Target: type II toxin-antitoxin system VapC family toxin, from Sphingomonas: MRILLDTHFLIWLATDDQVLSRAEQRLLKAADTTILLSTISIWELRVKEAAQARRGKTEPALLAGDAITFARLNELPILAPHVDDYAAPLVPPITHTDPFDEMLLVHAQQLGAKLLTRDDRLSGHALAASPV
Starting nanobody, numbered sequentially along the chain shown: QVQLQESGGGLVQAGGSLRLSCAASGSIYRKLLNGWYRQAPGKQRELVAAIQVIKGIKYANSVKGRFTISRDNAANTVYLQMNSLKPEDTAVYYCNVYVLSRGGRLYEYWGQGTQVTVSS

The two are predicted to dock like this:
Amino acid sequence: MRILLDTHFLIWLATDDQVLSRAEQRLLKAADTTILLSTISIWELRVKEAAQARRGKTEPALLAGDAITFARLNELPILAPHVDDYAAPLVPPITHTDPFDEMLLVHAQQLGAKLLTRDDRLSGHALAASPV
Amino acid sequence: QVQLQESGGGLVQAGGSLRLSCAASGSIYRKLLNGWYRQAPGKQRELVAAIQVIKGIKYANSVKGRFTISRDNAANTVYLQMNSLKPEDTAVYYCNVYVLSRGGRLYEYWGQGTQVTVSS
């Protein structure tokens, strides 16, 4: 099974993997699971860092550059969408979500993967994985 | 700051065993990765074993089945059990830790190294 991590799961793996449920850990540790990261998540970390700085906060959970280092240390590939993916329709479409989540779903669609997420607005989507 | 103290090295005959320990101390917000590396004379430092967050434990091919990495989180210590030692295992062994700061940065720490010498 191919699993694309959403940005929260990337942060949680780097900061405290005990936040993950037993079902989530079982899914990610399974021998037949391929774990993938998206450059979209790296950009989301960069945006969060800038937003925190504008509010005078200097303690982001994980910096974008250090997320790349973490991924390399743990042999988690970071893949970029193809240029056409940025214009591709999401099937099925979604409503009421931010552009990072939408593009992560599009990237999962292109990769033949499921997006691992806890977002209630996404958990019913055909491309979402939310193990219990 | 984080300090790493290795111990357990020494001289052993081929076929023997040693257990290396790496105790971490200091101001540790989050400890993410633990590894053992080695460097033989005239060679590059190479990975021996690592505890990865998700993929579990990775071993260099040259040590699989002979070495076992383990961790005692209560003691903040990582171990390398080395069995069936060969002369080519002779090297300085270093422990390595990546620590996440509250500011979201990873910092890399290395121990000072412990000599392992395997005589034929």
Every structure and every outcome below is computed; nothing here was measured at the bench.

Q: The starting nanobody is the best design so far. What happens when it takes three swaps at once, Lys58Leu in CDR2 with Tyr98Ile and Leu106Val in CDR3? Lys58 packs against target Glu75 and forms a salt bridge with it. Tyr98 packs on target Leu73. Leu106 packs on target Asp66, Thr69 and Phe70, and its backbone hydrogen-bonds to Asp66.

A: The variant underperforms in silico by a wide margin, and the starting design stays in place. The model finds no trustworthy placement for it, so no new contacts can be read. Uncharged Leu58 cannot pair with Glu75, which may be part of the trouble, but three swaps moved together and the blame cannot be divided.

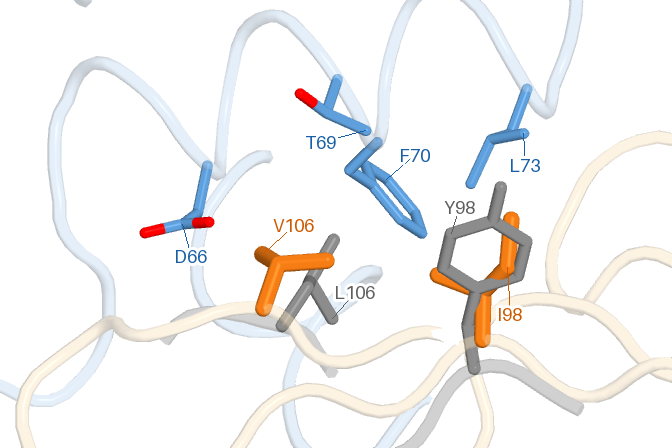
Tyr98Ile and Leu106Val laid onto the earlier design's pose, with old side chains gray, new ones orange, and target residues Asp66, Thr69, Phe70 and Leu73 blue. Each close-up shows one of several predicted models, with close polar atoms joined by dashes; the text counts only contacts that most of the models share.

Q: Can the same starting design take Lys58Arg in CDR2 together with Gly103Ser and Arg105Leu in CDR3? Lys58 holds target Glu75, as before. Gly103 only grazes target Thr58, Glu59, Pro60 and Leu63. Arg105 packs on target Leu63 and forms a salt bridge with target Asp66.

A: This combination is predicted to be severely damaging, and none of it is kept. Again the modelled complex is too uncertain to show new contacts. Lys58Arg keeps the positive charge, whereas Arg105Leu removes the one facing Asp66. That makes the loss at 105 a reasonable suspect, though not a proven one.

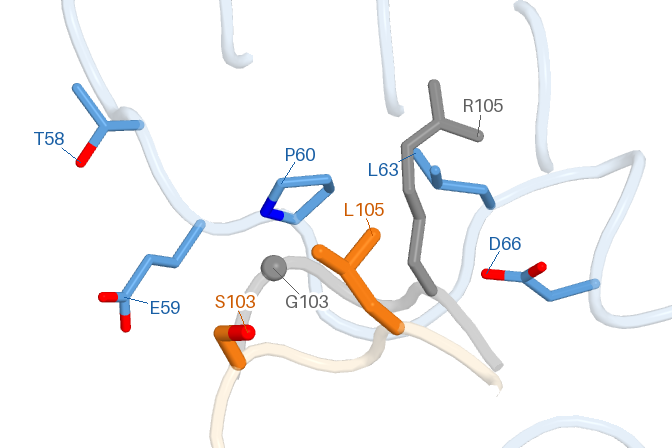
Gly103Ser and Arg105Leu in CDR3, near target Pro60, Leu63 and Asp66.

Q: What does a single swap in CDR3, Gly104Tyr, do to the best design so far? Gly104 has no side chain to offer; its backbone hydrogen-bonds with the backbone of target Pro60 and Leu63.

A: The modelled interaction gets much stronger, and Tyr104 is carried forward. The new side chain packs on target Thr15, Pro60 and Ala61. Elsewhere, Tyr29 now hydrogen-bonds to the backbone of Thr15, while Ile54 packs on Phe70 and makes a backbone hydrogen bond to Asn74. There are losses too: Arg30 and Lys55 give up hydrogen bonds to the backbones of Thr15 and Thr33, and the Arg105 salt bridge with Asp66 is gone. The likely gain is a large side chain covering a surface that glycine left bare.

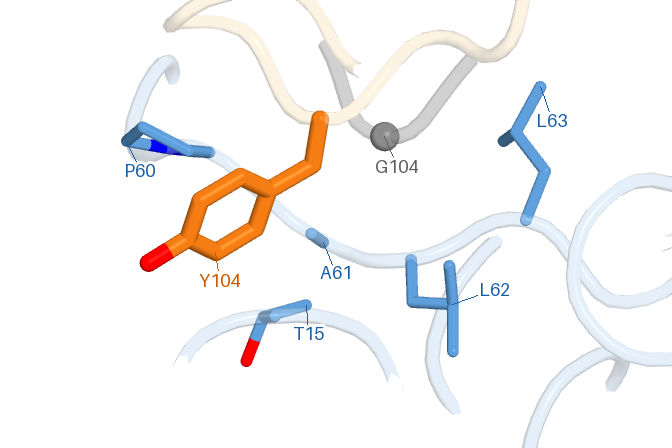
Gly104Tyr beside target Thr15, Pro60 and Ala61.

Q: Would a still larger aromatic ring serve better at that position, through Tyr104Trp? Tyr104 packs on target Thr15, Pro60 and Ala61.

A: The swap is predicted to be tolerated, with no real change, so Tyr104 stays. Trp104 keeps all three contacts and adds target Ile11 and Leu62. The extra reach brings no predicted benefit, perhaps because tyrosine already covers what matters here.

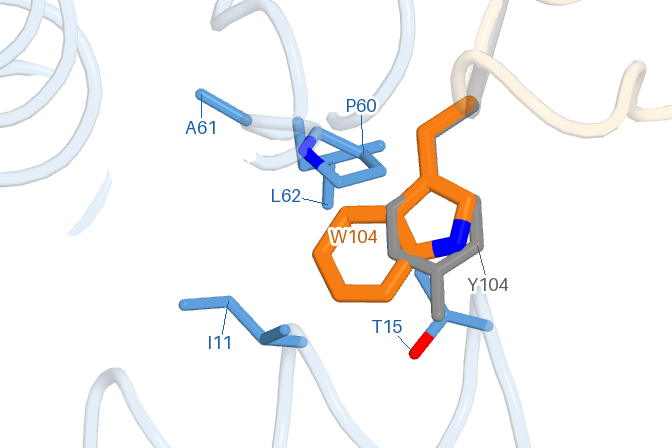
Tyr104Trp beside target Ile11, Thr15, Pro60, Ala61 and Leu62.

Q: What if three swaps arrive together, Ile54Leu and Lys55Val in CDR2 and Leu106Ile in CDR3? Ile54 packs on target Leu13, Phe70, Asn74 and Leu76, with a backbone hydrogen bond to Asn74. Lys55 has only glancing contact with target Thr33, Asn74, Glu75 and Leu76. Leu106 packs on target Asp66 and Thr69, and its backbone hydrogen-bonds to Asp66.

A: This variant outperforms the best design so far in silico, and all three swaps are carried forward. Leu54 keeps its contacts except Leu76, Val55 now packs on Asn74, and Ile106 adds Phe70. Leu32 also gains packing on Leu73, while Gln52 loses a hydrogen bond to Glu75. Better-placed nonpolar side chains probably help, but the trio shares the credit.

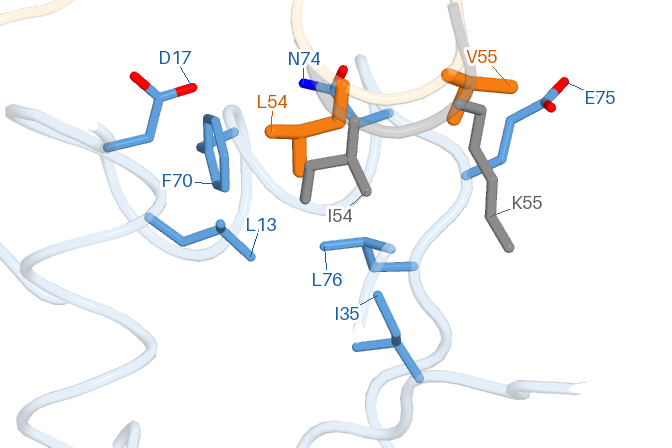
Ile54Leu and Lys55Val in CDR2, near target Leu13, Phe70, Asn74 and Glu75.

Q: How does the design respond to Gln52Ile in CDR2? The side chain of Gln52 hydrogen-bonds to the backbone of target Leu73.

A: It is predicted to be advantageous, and Ile52 joins the best design so far. The new side chain packs on target Asn74. On paper the contacts look thinner, since Leu33 no longer packs on Leu73 and the backbone hydrogen bond from Val53 to Asn74 disappears. The listed contacts therefore do not explain the gain; one possibility is that a nonpolar side chain is cheaper to bury than glutamine.

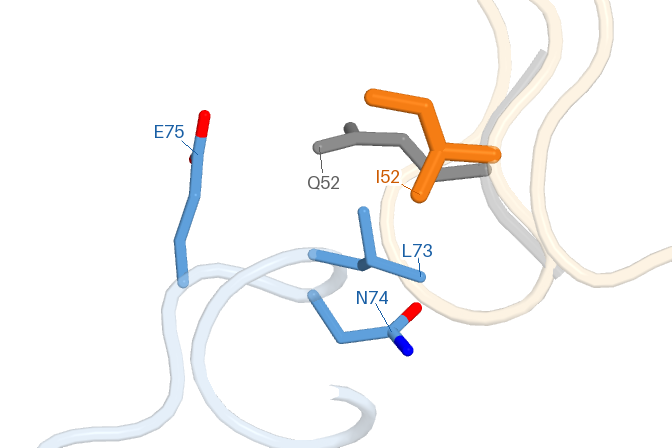
Gln52Ile near target Leu73, Asn74 and Glu75.

Q: Does the hydroxyl group of Tyr104 matter? Tyr104Phe removes it from a residue that packs on target Thr15, Pro60 and Ala61.

A: In the predictions, the two are level, and Tyr104 remains. Phe104 packs on the same three target residues. The hydroxyl therefore seems to add little, which fits a contact made mostly by the ring.

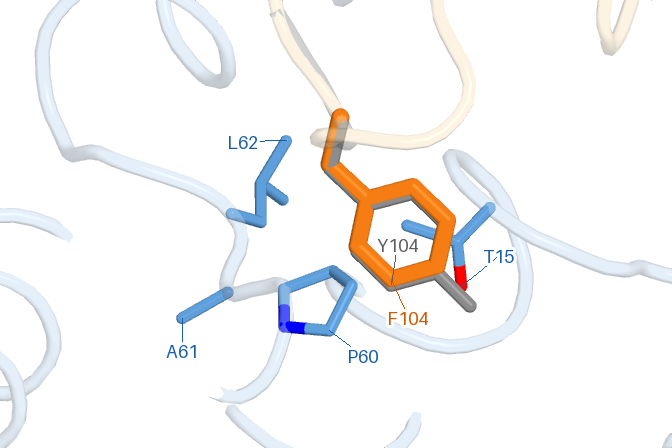
Tyr104Phe beside target Thr15, Pro60 and Ala61.

Q: Can a whole stretch of CDR3 change, with Arg102Pro, Gly103Ser and Tyr104Leu? Arg102 merely grazes target Pro60, and Gly103 does the same with Pro60 and Ala61. Tyr104 is the one that packs, on Thr15, Pro60 and Ala61.

A: The set is predicted to be tolerated as a whole, with no gain that would displace the best design so far. Pro102 and Ser103 stay at the fringe, and Leu104 packs on the same three residues as tyrosine did. Arg105 gains packing on Asp66, while Tyr29 loses its hydrogen bond to the backbone of Thr15. Leucine is also nonpolar and fairly large, which probably lets it stand in for the ring.

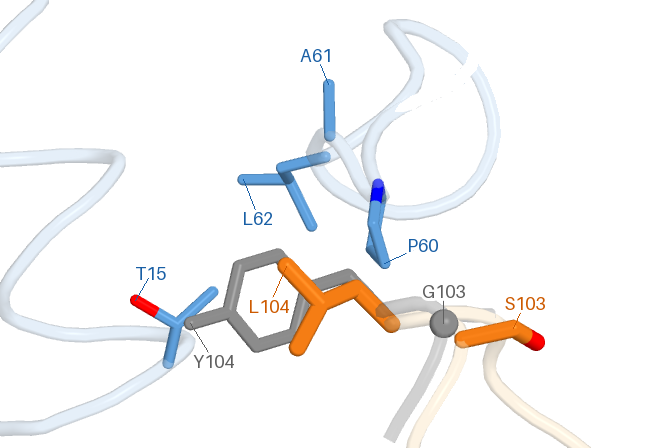
Gly103Ser and Tyr104Leu near target Thr15, Pro60, Ala61 and Leu62.

Q: What follows from Leu32Gln and Leu33Phe in CDR1 combined with Arg105Ser in CDR3? Leu32 packs on target Phe70 and Leu73, and Leu33 lies at the edge of Leu73. Arg105 packs on target Leu63 and is again in a salt bridge with Asp66.

A: Predicted binding collapses, and the best design so far is unchanged. No dependable pose emerges, so the new contacts are unknown. Two plausible causes are a polar glutamine replacing leucine against nonpolar residues and the missing charge opposite Asp66; the variant cannot separate them.

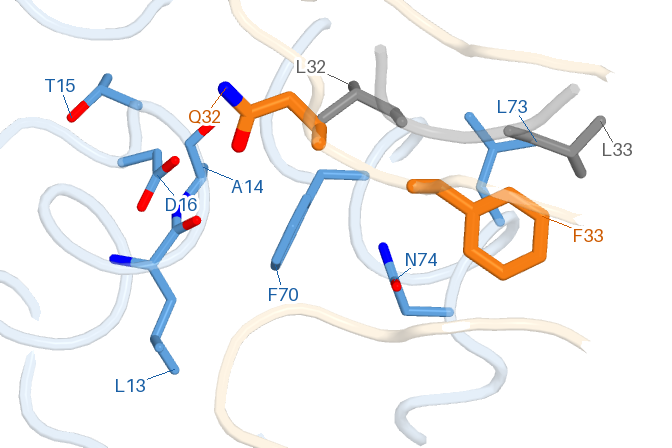
Leu32Gln and Leu33Phe in CDR1, near target Ala14, Phe70 and Leu73.

Q: How do Val55Pro and Lys58Arg in CDR2 fare alongside Tyr104Arg in CDR3? Val55 packs on target Asn74 and Glu75, Lys58 forms a salt bridge with Glu75, and Tyr104 packs on Thr15, Pro60 and Ala61.

A: Together they are strongly damaging in the predictions, and all three are dropped. Pro55 has no steady contact with the target. Arg58 keeps the salt bridge, packs on Glu75 and hydrogen-bonds to the backbone of Leu73. Arg104 holds Thr15 and Ala61 but loses Pro60. Around them, Arg30, Leu33 and Val53 gain packing on Thr15, Leu73 and Phe70, while Tyr29, Leu32 and Leu54 lose contacts with those same residues. Position 58 looks intact, so suspicion falls on 55 and 104, without settling between them.

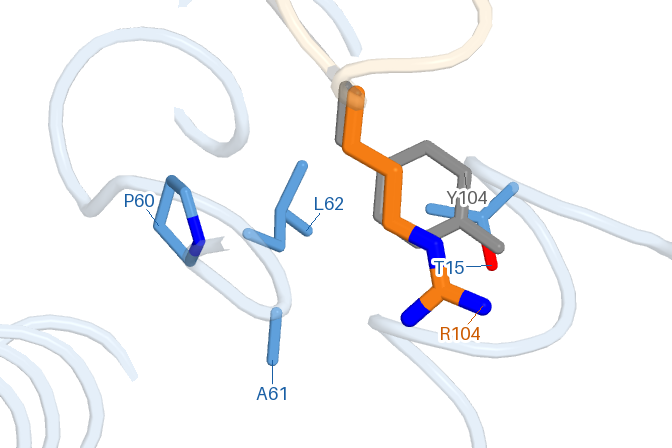
Tyr104Arg beside target Thr15, Pro60, Ala61 and Leu62.

Q: What does Tyr104Leu do on its own? The tyrosine packs on target Thr15, Pro60 and Ala61.

A: Nothing much changes: the swap is predicted to be tolerated, and tyrosine is retained. Leu104 packs on all three residues. An aromatic ring appears optional here, provided that a sizeable nonpolar side chain takes its place.

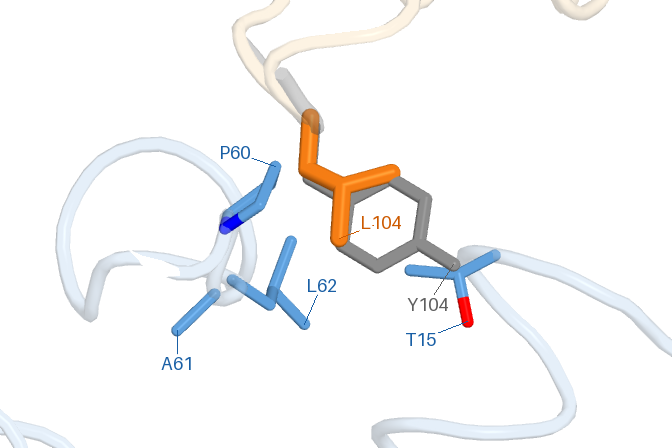
Tyr104Leu beside target Thr15, Pro60 and Ala61.

Q: What about Val53Gly in CDR2 with Tyr104Phe and Arg105Ile in CDR3? Val53 is only lightly in touch with target Phe70 and Asn74. Tyr104 covers Thr15, Pro60 and Ala61, while Arg105 packs on Leu63 and pairs with Asp66.

A: The variant underperforms heavily in silico and is set aside. Its pose is too unsure to yield contacts. Tyr104Phe was neutral alone, so the harm more likely comes from Val53Gly, Arg105Ile or both. Isoleucine cannot replace the charge that faces Asp66.

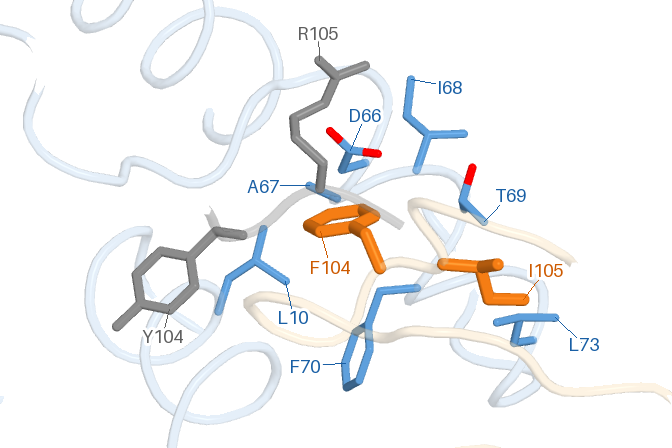
Tyr104Phe and Arg105Ile laid onto the earlier design's pose, near target Asp66, Thr69, Phe70 and Leu73.

Q: Is the hydroxyl group needed at another CDR3 tyrosine, tested by Tyr98Phe? Tyr98 packs on target Leu73.

A: Apparently not: the predicted result is level, and Tyr98 stays. Phe98 still packs on Leu73. The ring is common to both residues and probably supplies the useful contact.

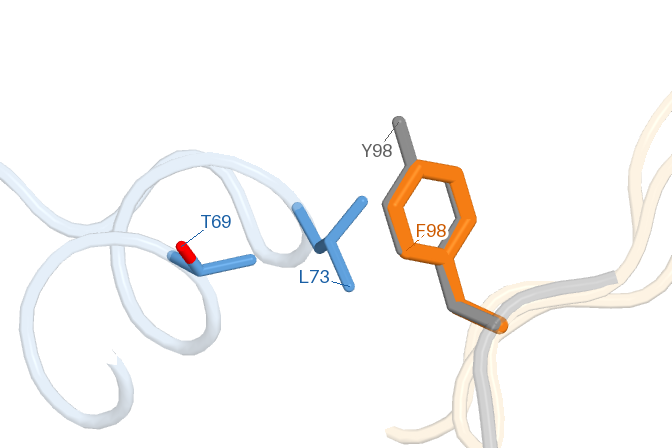
Tyr98Phe near target Thr69 and Leu73.

Q: Can Ile52Ser in CDR2 be combined with Gly103Ala and Arg105Glu in CDR3? Ile52 packs on target Asn74, Gly103 skims Pro60 and Ala61, and Arg105 packs on Leu63 and pairs with Asp66.

A: The modelled interaction gets far weaker, and the best design so far holds. Ser52 hydrogen-bonds to Asn74, Ala103 still skims its neighbors, and Glu105 has only a marginal contact with Asp66. Arg30 loses its salt bridge with Asp17 but packs on Asp16; Tyr29 loses its hydrogen bond to Thr15. Leu33 gains packing on Leu73, and Tyr104 gains a hydrogen bond to Asp17. Placing a negative charge near Asp66 is the likeliest fault, though the swaps were not separated.

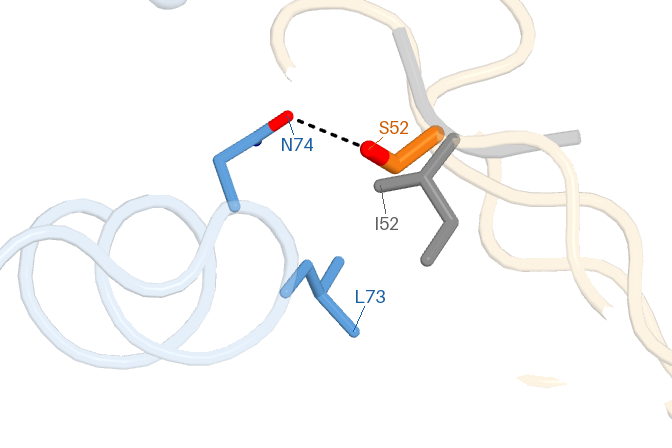
Ile52Ser near target Leu73 and Asn74.

Q: Is the positive charge at position 58 replaceable by an aromatic ring, as in Lys58Tyr? Lys58 forms a salt bridge with target Glu75.

A: The swap is predicted to be damaging, plainly though not drastically, and Lys58 stays. Tyr58 makes no steady contact with the target. Tyrosine is neutral and cannot replace the salt bridge, which probably accounts for the drop.

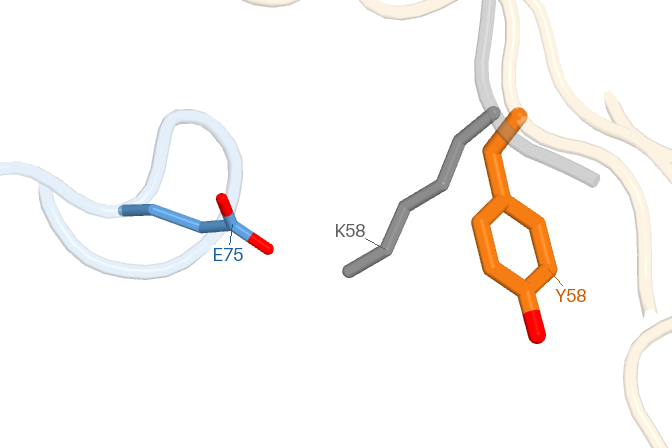
Lys58Tyr near target Glu75.

Q: What does Gly103Ser do by itself? Gly103 sits at the margin of target Pro60 and Ala61.

A: It makes no meaningful difference in the predictions, so glycine is kept. Ser103 remains at that margin. A small side chain with so little contact probably has little to win or lose.

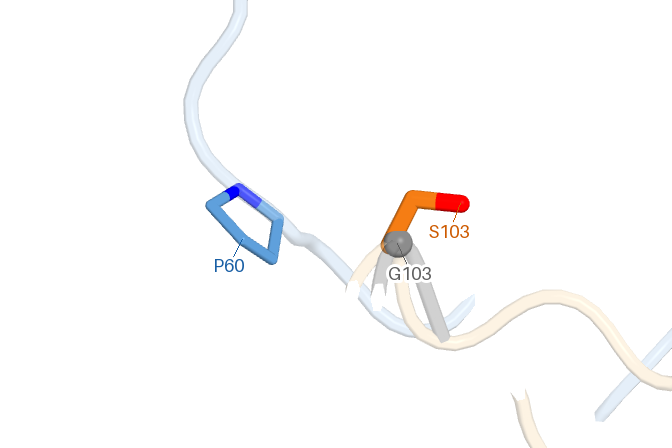
Gly103Ser near target Pro60.

Q: Could a charged residue work in CDR2 through Val53Glu? Val53 has light contact with target Phe70 and Asn74.

A: The variant underperforms in silico by a clear margin, and valine stays. Glu53 lies close to target Asp17, which carries the same negative charge. Arg30 also moves a hydrogen bond from the backbone of Ala14 to that of Thr15. Repulsion between the two acids is the likely reason.

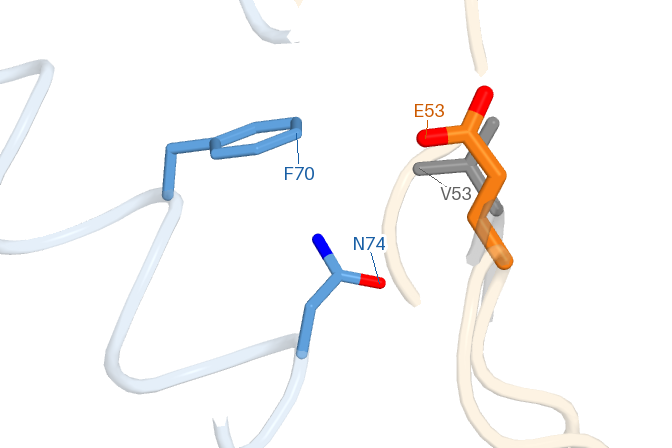
Val53Glu near target Phe70 and Asn74.

Q: And does position 55 accept a polar side chain, Val55Asn? Val55 packs on target Asn74 and Glu75.

A: The modelled interaction gets weaker, and Val55 is retained. Asn55 leaves both residues and only brushes target Lys29. Arg30, Leu33 and Val53 gain packing on Thr15, Leu73 and Phe70, while Tyr29, Leu32 and Leu54 lose contacts with those same residues. A polar side chain seems a poor substitute for valine's packing here.

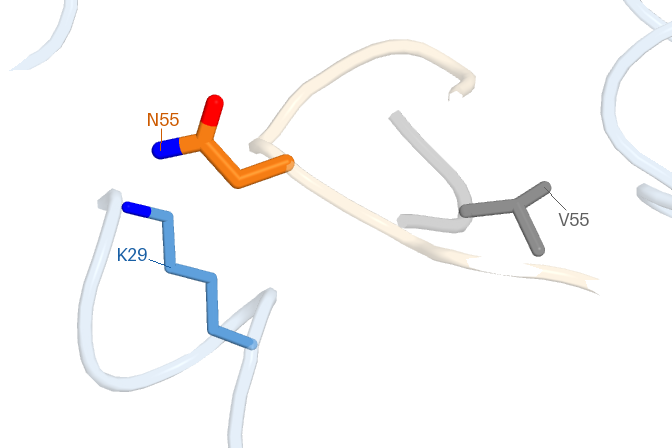
Val55Asn near target Lys29, with the old binder laid onto the new pose.

The overall best design carries Gln52Ile, Ile54Leu, Lys55Val, Gly104Tyr and Leu106Ile, and is predicted to be far better than the starting nanobody: QVQLQESGGGLVQAGGSLRLSCAASGSIYRKLLNGWYRQAPGKQRELVAAIIVLVGIKYANSVKGRFTISRDNAANTVYLQMNSLKPEDTAVYYCNVYVLSRGYRIYEYWGQGTQVTVSS

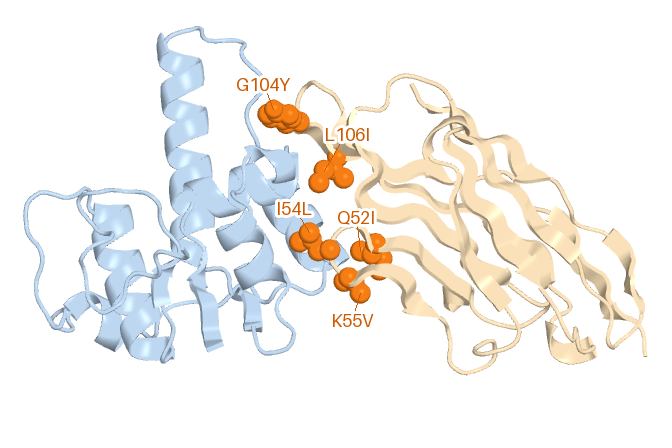
The whole final complex, with the target pale blue, the nanobody pale orange, and the side chains that differ from the start shown as orange spheres.

What does this target want from a binder? The predictions favor a sizeable, largely nonpolar side chain at binder position 104, over target Thr15, Pro60 and Ala61. Tyrosine, tryptophan, phenylalanine and leucine perform alike there, and glycine does much worse. Arginine appears only in a failed combination.

In CDR2, they favor isoleucine over glutamine at 52 and valine over asparagine at 55, both near target Asn74. Leu54, Val55 and Ile106 entered together, so their separate shares are unknown. At 53, avoid a negative charge near Asp17.

Charge matters at the acidic spots. Lys58 suits Glu75, and tyrosine there is worse; arginine keeps the salt bridge but was never tried alone. Arg105 faces Asp66, and every variant that replaced it failed badly. Each also carried other swaps, so keeping Arg105 is prudent rather than proven.

At 98, an aromatic ring over Leu73 is enough, with or without the hydroxyl. Position 103 tolerates serine and offers little to gain. Leu32, packed on Phe70 and Leu73, is best left nonpolar, though its only replacement came in a mixed variant.